The site on this bacterial peptidyl-prolyl cis-trans isomerase poses a problem of mixed chemistry. Its strands and loops set greasy side chains among acidic and basic ones, so a binder has to cover nonpolar surface without stranding charges away from water.

The target sequence: MVVPTTPAPTSMEVADLIKGTGTVLKTGDKFTAQYVLADYASHNDLQSSWSQGGFSATLSTGNLIAGWVKGLPGMKVGGRRELIIPPSLAYGAAGQSGIPGNDTLVFIVDLLKIG

The starting antibody Fv: VH: EVQLQQSGAELVKPGASVKLSCTASGFSITDFYMHWVKQRPEQGLEWIGRIDAEDGETKYDPKFQGKATITADTSSNTAYLQLSSLTSEDTAVYYCARFFQDDYWGQGTTLTVSS VL: DIVLTQSQKFMSTSVGDRVSVTCKASQNTYFISAWYQQKPGQSPKALIYSQTNRASGVPDRFTGSGSGTDFTLTISNVQSEDLAEYFCQQVGTKRDTFGGGTKLEIK

A model of the two together, with the target as the first chain:
């Protein structure tokens, strides 16, 4: 059994896992994505869009956590990006329903569509 | 259609270096990450690393850091794997691959390191 | 780092059978992104991507499934041409993206 104890990063980390080939996502765009959200420390699932057929939003402050608004631009349709988001760019000390306060989050985001 | 054509078999002496090539047709290597994978008899598949040929960014498995250098030439649509300081442990079949929804693999290049 | 373990290195079956190849991740990964078939003397060929999607030209008898740390490639109605080694893969943030392989023998 492997139990990783790597400390959470203090700044957001972004890594492309699959390079897309389609239209480039820009701040302010409407988009559709699939995502999985896990707790960094425990690696346990917190949320997923996969059972709902996707998640659509506008990529802007006020609609999404700052980590998404800062980390998703530049994705191309068909791409997959991992975001490791410190609480300051997510839900902070307060947390949210199902997400503890001061939690570092791991998102894996597949960009399906822009517009 | 999509094809990945790899260079021919190599027989080299310990301590030498070798550069293997992988030429793509049916797509541009600037549109997808190009990956390299090692396979030894009875050992399964080992991911070496990948390159984004658009900007030259590479990532490597730490096991291959310092051993492998991945480059690309966009004008010839070709990715390269250079292996340095060869030992008998480097004797293997080396594959290039494009890992995107439909994955494609080259035919493999056999490298033999023998005194 | 995430390790993918295929606990059965060898499996033996007969034409017409149903067989399941398993892959276990060392921690919850959400994504076993691919399953590959490698026939003797050939390069790997994609069977399943994104956990459940069959690659182009792959017969319906190949099915990917699983969740959490446990993932399965199921081959129903096994055919003689299914003699191969099968690998799971996860494209994560770290190295060690392949399982160790499972060789399927057909009696």
């Amino acid at each position: 059994m492997v139990v990783p104890t790597t400390p959470a990063p203090t700044s957001m980390e972004v890594a492309d896992l699959i390079k897309g080939t389609g239209t480039v996502l820009k701040t302010g765009d409407k988009f559709t994505a699939q995502y999985v959200l896990a707790d960094y420390a425990s690696h346990n699932d917190l949320q997923s869009s996969w059972s709902q057929g996707g998640f659509s939003a506008t990529l802007s402050t006020g609609n999404l956590i700052a980590g998404w608004v800062k980390g998703l631009p530049g994705m191309k349709v068909g791409g997959r990006r991992e975001l490791i988001i410190p609480p300051s760019l997510a839900y902070g000390a307060a947390g949210q329903s199902g997400i503890p306060g001061n939690d570092t989050l791991v998102f894996i985001v597949d960009l399906l569509k822009i517009g | 259609e999509v094809q990945l054509q790899q260079s021919g078999a190599e027989l080299v002496k310990p301590g030498a270096s070798v550069k293997l090539s992988c030429t793509a047709s049916g797509f541009s290597i600037t549109d997808f990450y190009m990956h390299w994978v090692k396979q030894r008899p009875e050992q399964g598949l080992e991911w070496i690393g990948r390159i984004d040929a658009e900007d030259g960014e590479t990532k490597y498995d730490p096991k291959f850091q310092g051993k492998a250098t991945i480059t690309a030439d966009t004008s010839s649509n070709t990715a390269y794997l250079q292996l340095s300081s060869l030992t008998s442990e480097d004797t293997a079949v080396y594959y290039c691959a494009r890992f995107f929804q439909d994955d494609y693999w080259g035919q493999g290049t056999t490298l033999t390191v023998s005194s | 780092d995430i390790v993918l373990t295929q606990s059965q290195k060898f499996m033996s079956t007969s034409v017409g059978d149903r067989v399941s190849v398993t892959c276990k991740a060392s921690q919850n990964t959400y994504f076993i992104s691919a399953w590959y078939q490698q026939k003797p003397g050939q390069s790997p060929k994609a069977l399943i991507y994104s956990q459940t999607n069959r690659a182009s030209g792959v017969p319906d008898r190949f099915t990917g499934s699983g969740s959490g740390t446990d993932f399965t490639l199921t081959i129903s109605n096994v055919q003689s041409e299914d003699l191969a080694e099968y690998f799971c893969q996860q494209v994560g943030t770290k190295r060690d993206t392949f399982g160790g392989g499972t060789k399927l023998e057909i009696k």

Every structure and binding outcome here came from computation, and none was measured in an assay. Binder residues are marked heavy or light, and numbering runs sequentially along each chain.

## Design 1: Light 28, 30 and 50

Together, light N28->R, Y30->I and S50->R were expected to weaken the complex. The swaps added two positive charges and removed an aromatic ring, but neither this design nor the start could be placed reliably on the target, so contacts offered no explanation. The start remained the current lead.

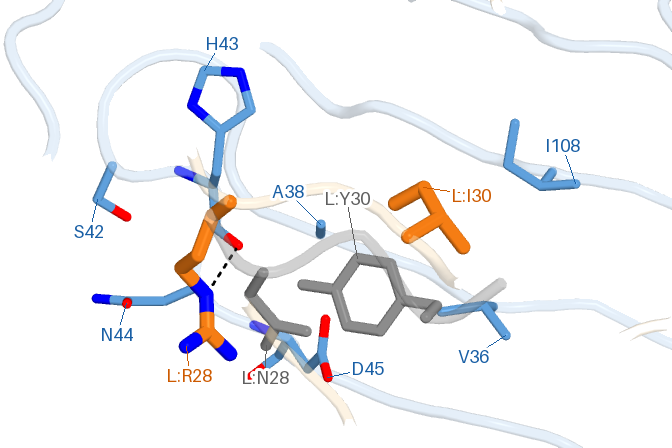
Light Y30->I and N28->R near target V36, H43 and D45, with old side chains gray, new ones orange and target residues blue. The close-ups each come from a single predicted structure, whose polar contacts are dashed; the discussion ignores those that don't recur across predictions.

## Design 2: Light 31, 32 and 94

The design with light F31->H, I32->Y and K94->R showed a predicted gain in affinity and became the current lead. A defined interface emerged. Light Y32 lay against target I18, W50 and R80 and hydrogen-bonded to D110, suiting a ring with a polar tip. Light R94 formed a salt bridge with target E82, while light H31 found no consistent partner. Either set of new contacts may have helped.

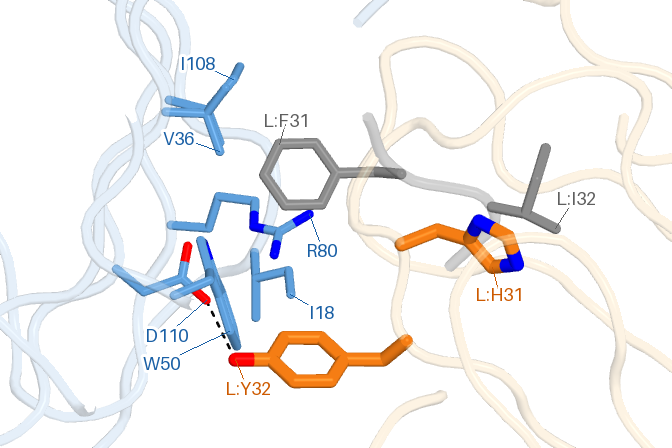
Light F31->H and I32->Y beside target I18, W50, R80 and D110.

## Design 3: Heavy 32 and 54

Were the binder to take on heavy F32->Y and E54->S, the predicted result would be a large loss of binding. Heavy F32 had rested on target T21, and heavy E54 had paired with target K19 and K76. Serine cannot supply that negative charge, a plausible reason the binding mode became uncertain, though the tyrosine may also have contributed.

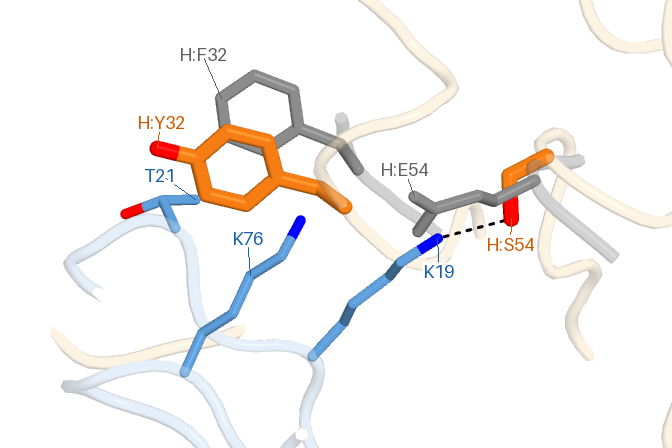
Heavy F32->Y and E54->S with target K19, T21 and K76.

## Design 4: Two tyrosines

Introducing heavy Y33->D and light Y32->L sharply lowered predicted affinity. Heavy Y33 had covered target I18 and K19 and hydrogen-bonded to the backbone of D16, while light Y32 had its own mix of packing and hydrogen bonding. With both rings gone, no clear placement remained. The cost could not be divided between them.

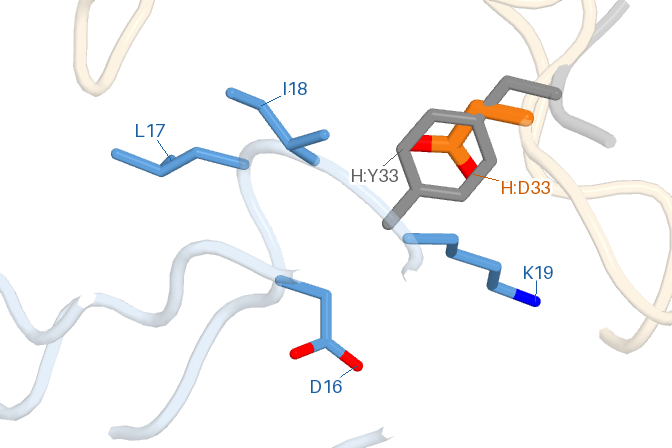
Heavy Y33->D along target D16, L17, I18 and K19.

## Design 5: An amide at light 32

Where light Y32->Q was made alone, computed affinity was roughly preserved. Glutamine still lay against target I18 and R80 but gave up W50 and the hydrogen bond to D110, while light Y30 picked up target M1. A long, neutral polar side chain could apparently stand in for the ring here. The current lead kept its tyrosine.

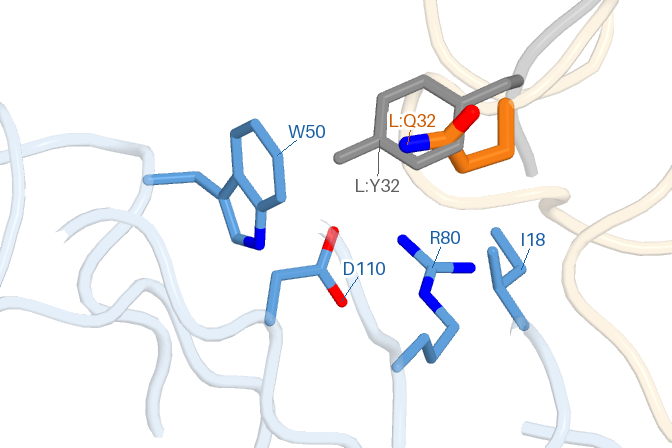
Light Y32->Q among target I18, W50, R80 and D110.

## Design 6: Heavy 31 and light 32

For heavy D31->Q with light Y32->D, the interface was predicted to bind far worse, and its geometry became unclear. Heavy D31 had only grazed target K19, G20 and T21. The likelier culprit was light D32, which would put a short acid near target D110 in place of a hydrogen-bonding ring, although it was not tested alone.

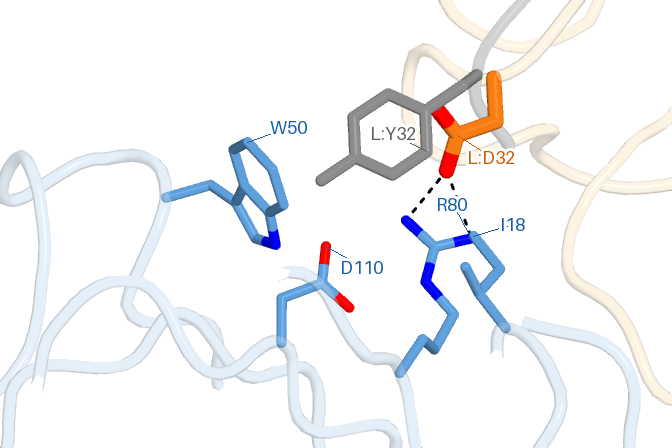
Light Y32->D with target I18, W50, R80 and D110.

## Design 7: Heavy 30, light 29 and 94

Heavy T30->W with light T29->L and R94->Y was expected to weaken the complex greatly. Heavy T30 had brushed target K19, light T29 had brushed target R80, and light R94 had paired with target E82. The new design had no dependable placement. Added bulk, lost charge or both could have been responsible.

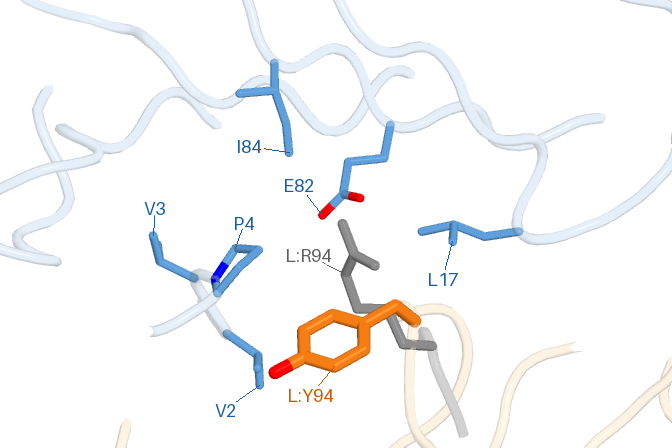
Light R94->Y near target L17, E82 and I84.

## Design 8: Three tryptophans

Modelled against the target, heavy D31->W, Y33->W and D52->W gave a loss in affinity. All three original residues had met target K19: heavy D31 faintly, heavy Y33 through packing, and heavy D52 through packing and a salt bridge. No convincing arrangement replaced this. The bulky rings may have crowded the lysine while depriving it of a countercharge.

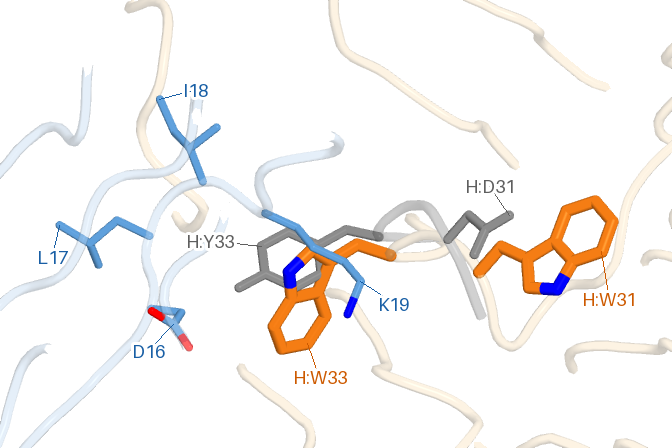
Heavy Y33->W and D31->W, overlaid on the earlier design's pose beside target D16 through K19.

## Design 9: Light 29 and 92

With light T29->N and G92->D, the computed result was a steep loss of binding. Light T29 had skimmed target R80, and the backbone of light G92 had hydrogen-bonded to it. An acid near arginine might look attractive, yet the design found no settled position. Glycine's small size or backbone freedom may have mattered, though the asparagine could not be excluded.

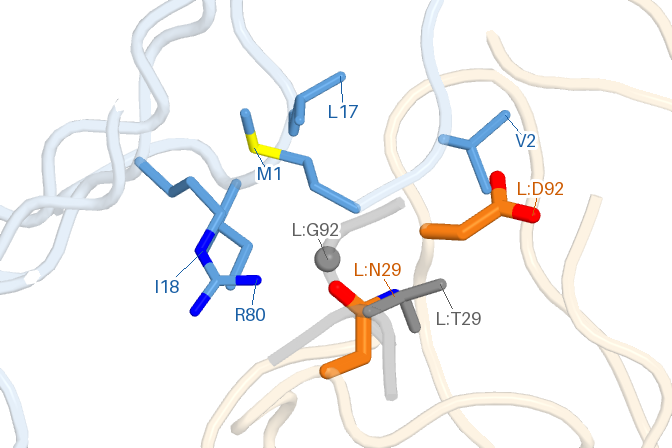
Light G92->D and T29->N, overlaid on the earlier design's pose near target L17, I18 and R80.

## Design 10: Light 91 and 93

Introducing light V91->L and T93->S raised predicted affinity, and both swaps entered the current lead. Light V91 had only just reached target R80, whereas light L91 hydrogen-bonded to it through the backbone. Light S93 grazed target L17 as threonine had, and light Q27 gained contact with target H43. Since the new bond used the main chain, the pair may have helped by reseating the loop.

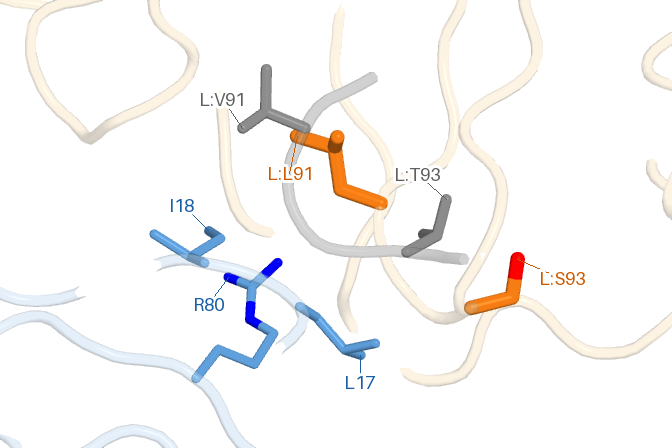
Light V91->L and T93->S beside target L17, I18 and R80.

## Design 11: Light 96

Where light D96->F was made, modelled affinity climbed. The aspartate had lacked a steady partner, while phenylalanine settled against target L17 and I18. This lone swap earned the credit, probably by offering two aliphatic side chains a nonpolar face in place of a charge. It was carried forward.

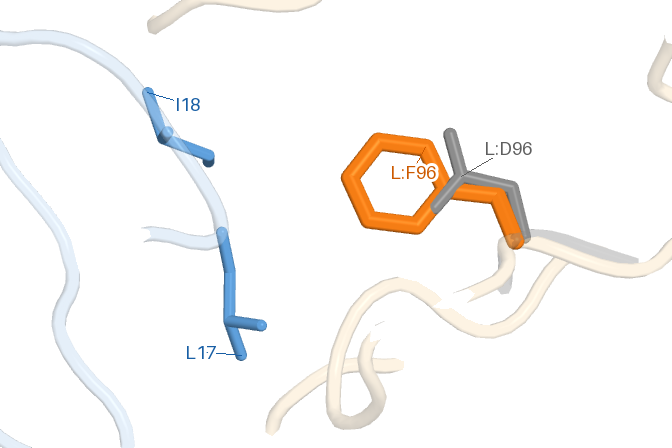
Light D96->F with target L17 and I18.

## Design 12: Heavy 32, light 52 and 94

For heavy F32->I with light T52->S and R94->K, the interface was predicted to bind better, making this the current lead. Heavy I32 only brushed target K19 and T21, but heavy F100 gained G20 and T21, perhaps using room the old ring had vacated. Light 52 made no steady contact either way.

Light R94 had by now bridged target E13 and E82 and touched A15, whereas lysine lay along A15 and L17. Heavy E54 also lost its bridge to target K76. Better packing may have outweighed the lost charge pairs.

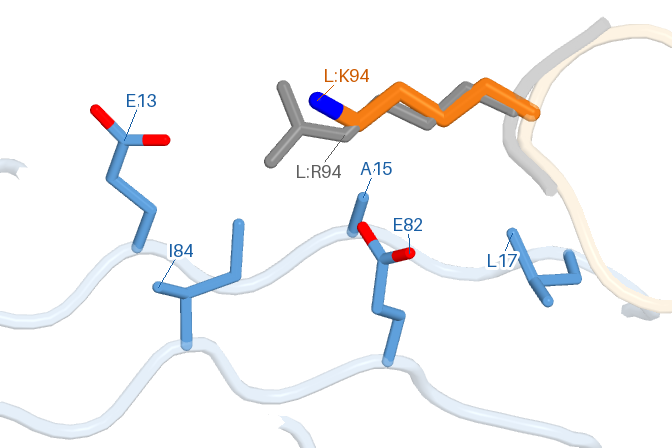
Light R94->K among target E13, A15, L17 and E82.

## Design 13: Position 32 on both chains

Heavy I32->Y with light Y32->F was expected to weaken the complex. In the current lead, light Y32 touched target V36, W50, R80 and I108 and hydrogen-bonded to D110. Phenylalanine kept all but D110. Heavy Y32 leaned on target T21 and heavy E54 regained target K76, while heavy F100 lost target G20 and T21. Because glutamine had shed the D110 bond harmlessly in design 5, the heavy-chain rearrangement was a credible contributor.

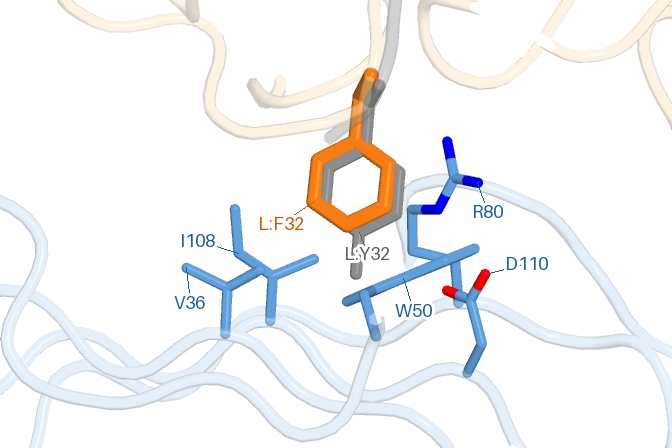
Light Y32->F with target V36, W50, R80, I108 and D110.

## Design 14: Heavy 32 and 52, light 32

The design with heavy I32->Q and D52->W plus light Y32->M showed a large predicted loss in affinity. It could not be positioned with confidence. Heavy I32 had made little contact, so suspicion fell on losing the heavy D52 salt bridge to target K19, the broad packing of light Y32, or both.

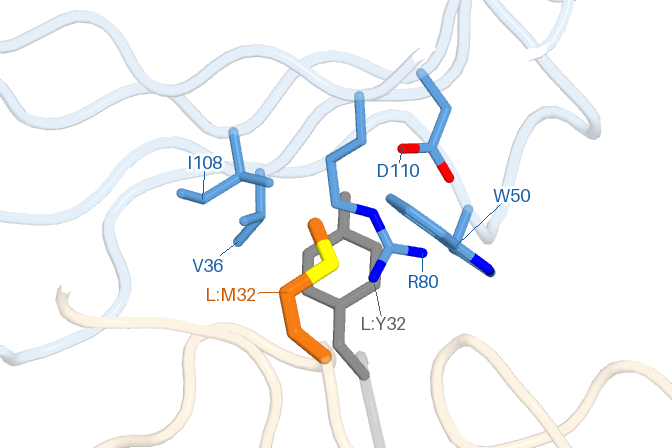
Light Y32->M near target V36, W50, R80, I108 and D110.

## Design 15: Heavy 100 and light 32

Were the binder to adopt heavy F100->I and light Y32->R, much weaker binding would be expected. Heavy F100 had spanned target I18, G20, T21 and G78, a reach isoleucine might lack. Light R32 would bring positive charge near target R80, though also near D110. With no trustworthy structure for the complex, both explanations stayed tentative.

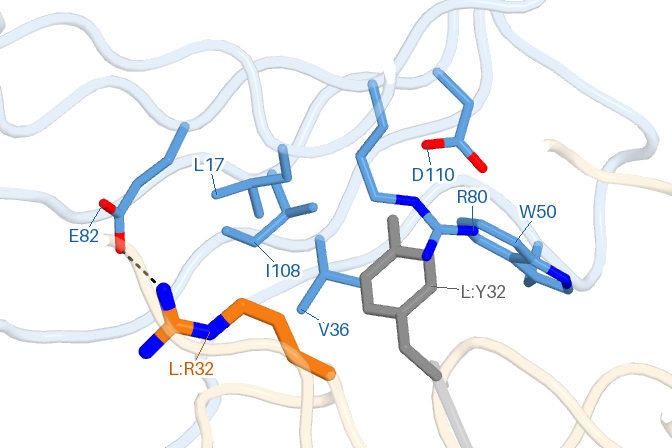
Light Y32->R among target W50, R80, E82 and D110.

## Design 16: Light 31 and 32

Introducing light H31->F and Y32->I, the starting residues, greatly lowered computed affinity. Light H31 had rested on target W50, but phenylalanine only skimmed it and V36. Light I32 lost target V36 and the hydrogen bond to D110.

The binder shifted. Light Y30 gained packing with target H43 and V106, and light S50 with target Q34, while heavy T30, D31 and D52 lost contacts at target K19 and T21. The light-chain pair thus seemed to help position both chains.

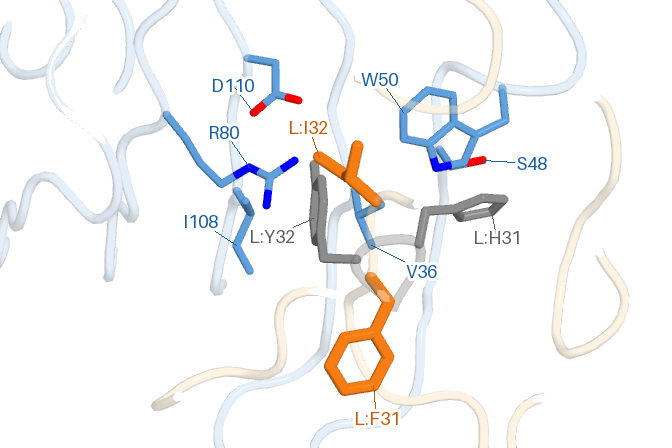
Light Y32->I and H31->F beside target V36, W50, R80 and D110.

## Design 17: Light 28 and 30

Where light N28->R and Y30->G were made, predicted affinity fell steeply. Light N28 had hydrogen-bonded to target D45 and the H43 backbone, while light Y30 had covered target V36, A38 and I108 and bonded to H43. Now the arginine made backbone hydrogen bonds with target M1 and V2, the glycine scarcely reached M1, and light S93 touched target V2. Light Q27 lost target H43, and light Y32 its bond to target D110. Contacts with the target's N-terminus were apparently poor compensation.

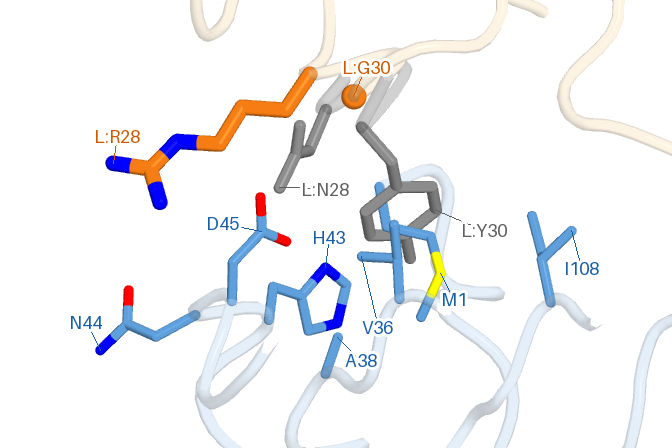
Light N28->R and Y30->G with target M1, V36, H43 and D45.

## What this target wants

Design 12 was the best overall, with far better predicted binding than the start. It carried heavy F32->I and light F31->H, I32->Y, T52->S, V91->L, T93->S and D96->F, with light 94 back at lysine.

The final sequence: VH: EVQLQQSGAELVKPGASVKLSCTASGFSITDIYMHWVKQRPEQGLEWIGRIDAEDGETKYDPKFQGKATITADTSSNTAYLQLSSLTSEDTAVYYCARFFQDDYWGQGTTLTVSS VL: DIVLTQSQKFMSTSVGDRVSVTCKASQNTYHYSAWYQQKPGQSPKALIYSQSNRASGVPDRFTGSGSGTDFTLTISNVQSEDLAEYFCQQLGSKRFTFGGGTKLEIK

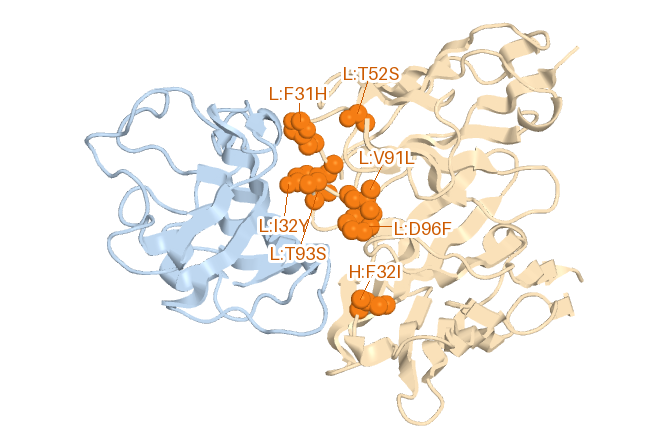
The final complex, with the target pale blue, the binder pale orange and side chains that differ from the start as orange spheres.

On the light chain, the predictions favored aromatics over the target's nonpolar patches: light Y30 on V36, A38 and I108, light Y32 by W50 and R80, and light F96 on L17. Only the last was isolated as a gain, and glutamine was a workable substitute at light 32 in an earlier lead. Light H31 added contact with target W50, while light N28 and the light L91 backbone supplied hydrogen bonds.

On the heavy chain, they favored acids at 52 and 54 around target K19, rings at 33 and 100 along target D16 through T21, and isoleucine at 32. Combinations that stripped those rings, crowded target K19 with tryptophan, or put aspartate at light 32 or 92 were predicted to bind worse. Salt bridges to target E13, K76 and E82 appeared dispensable when packing improved.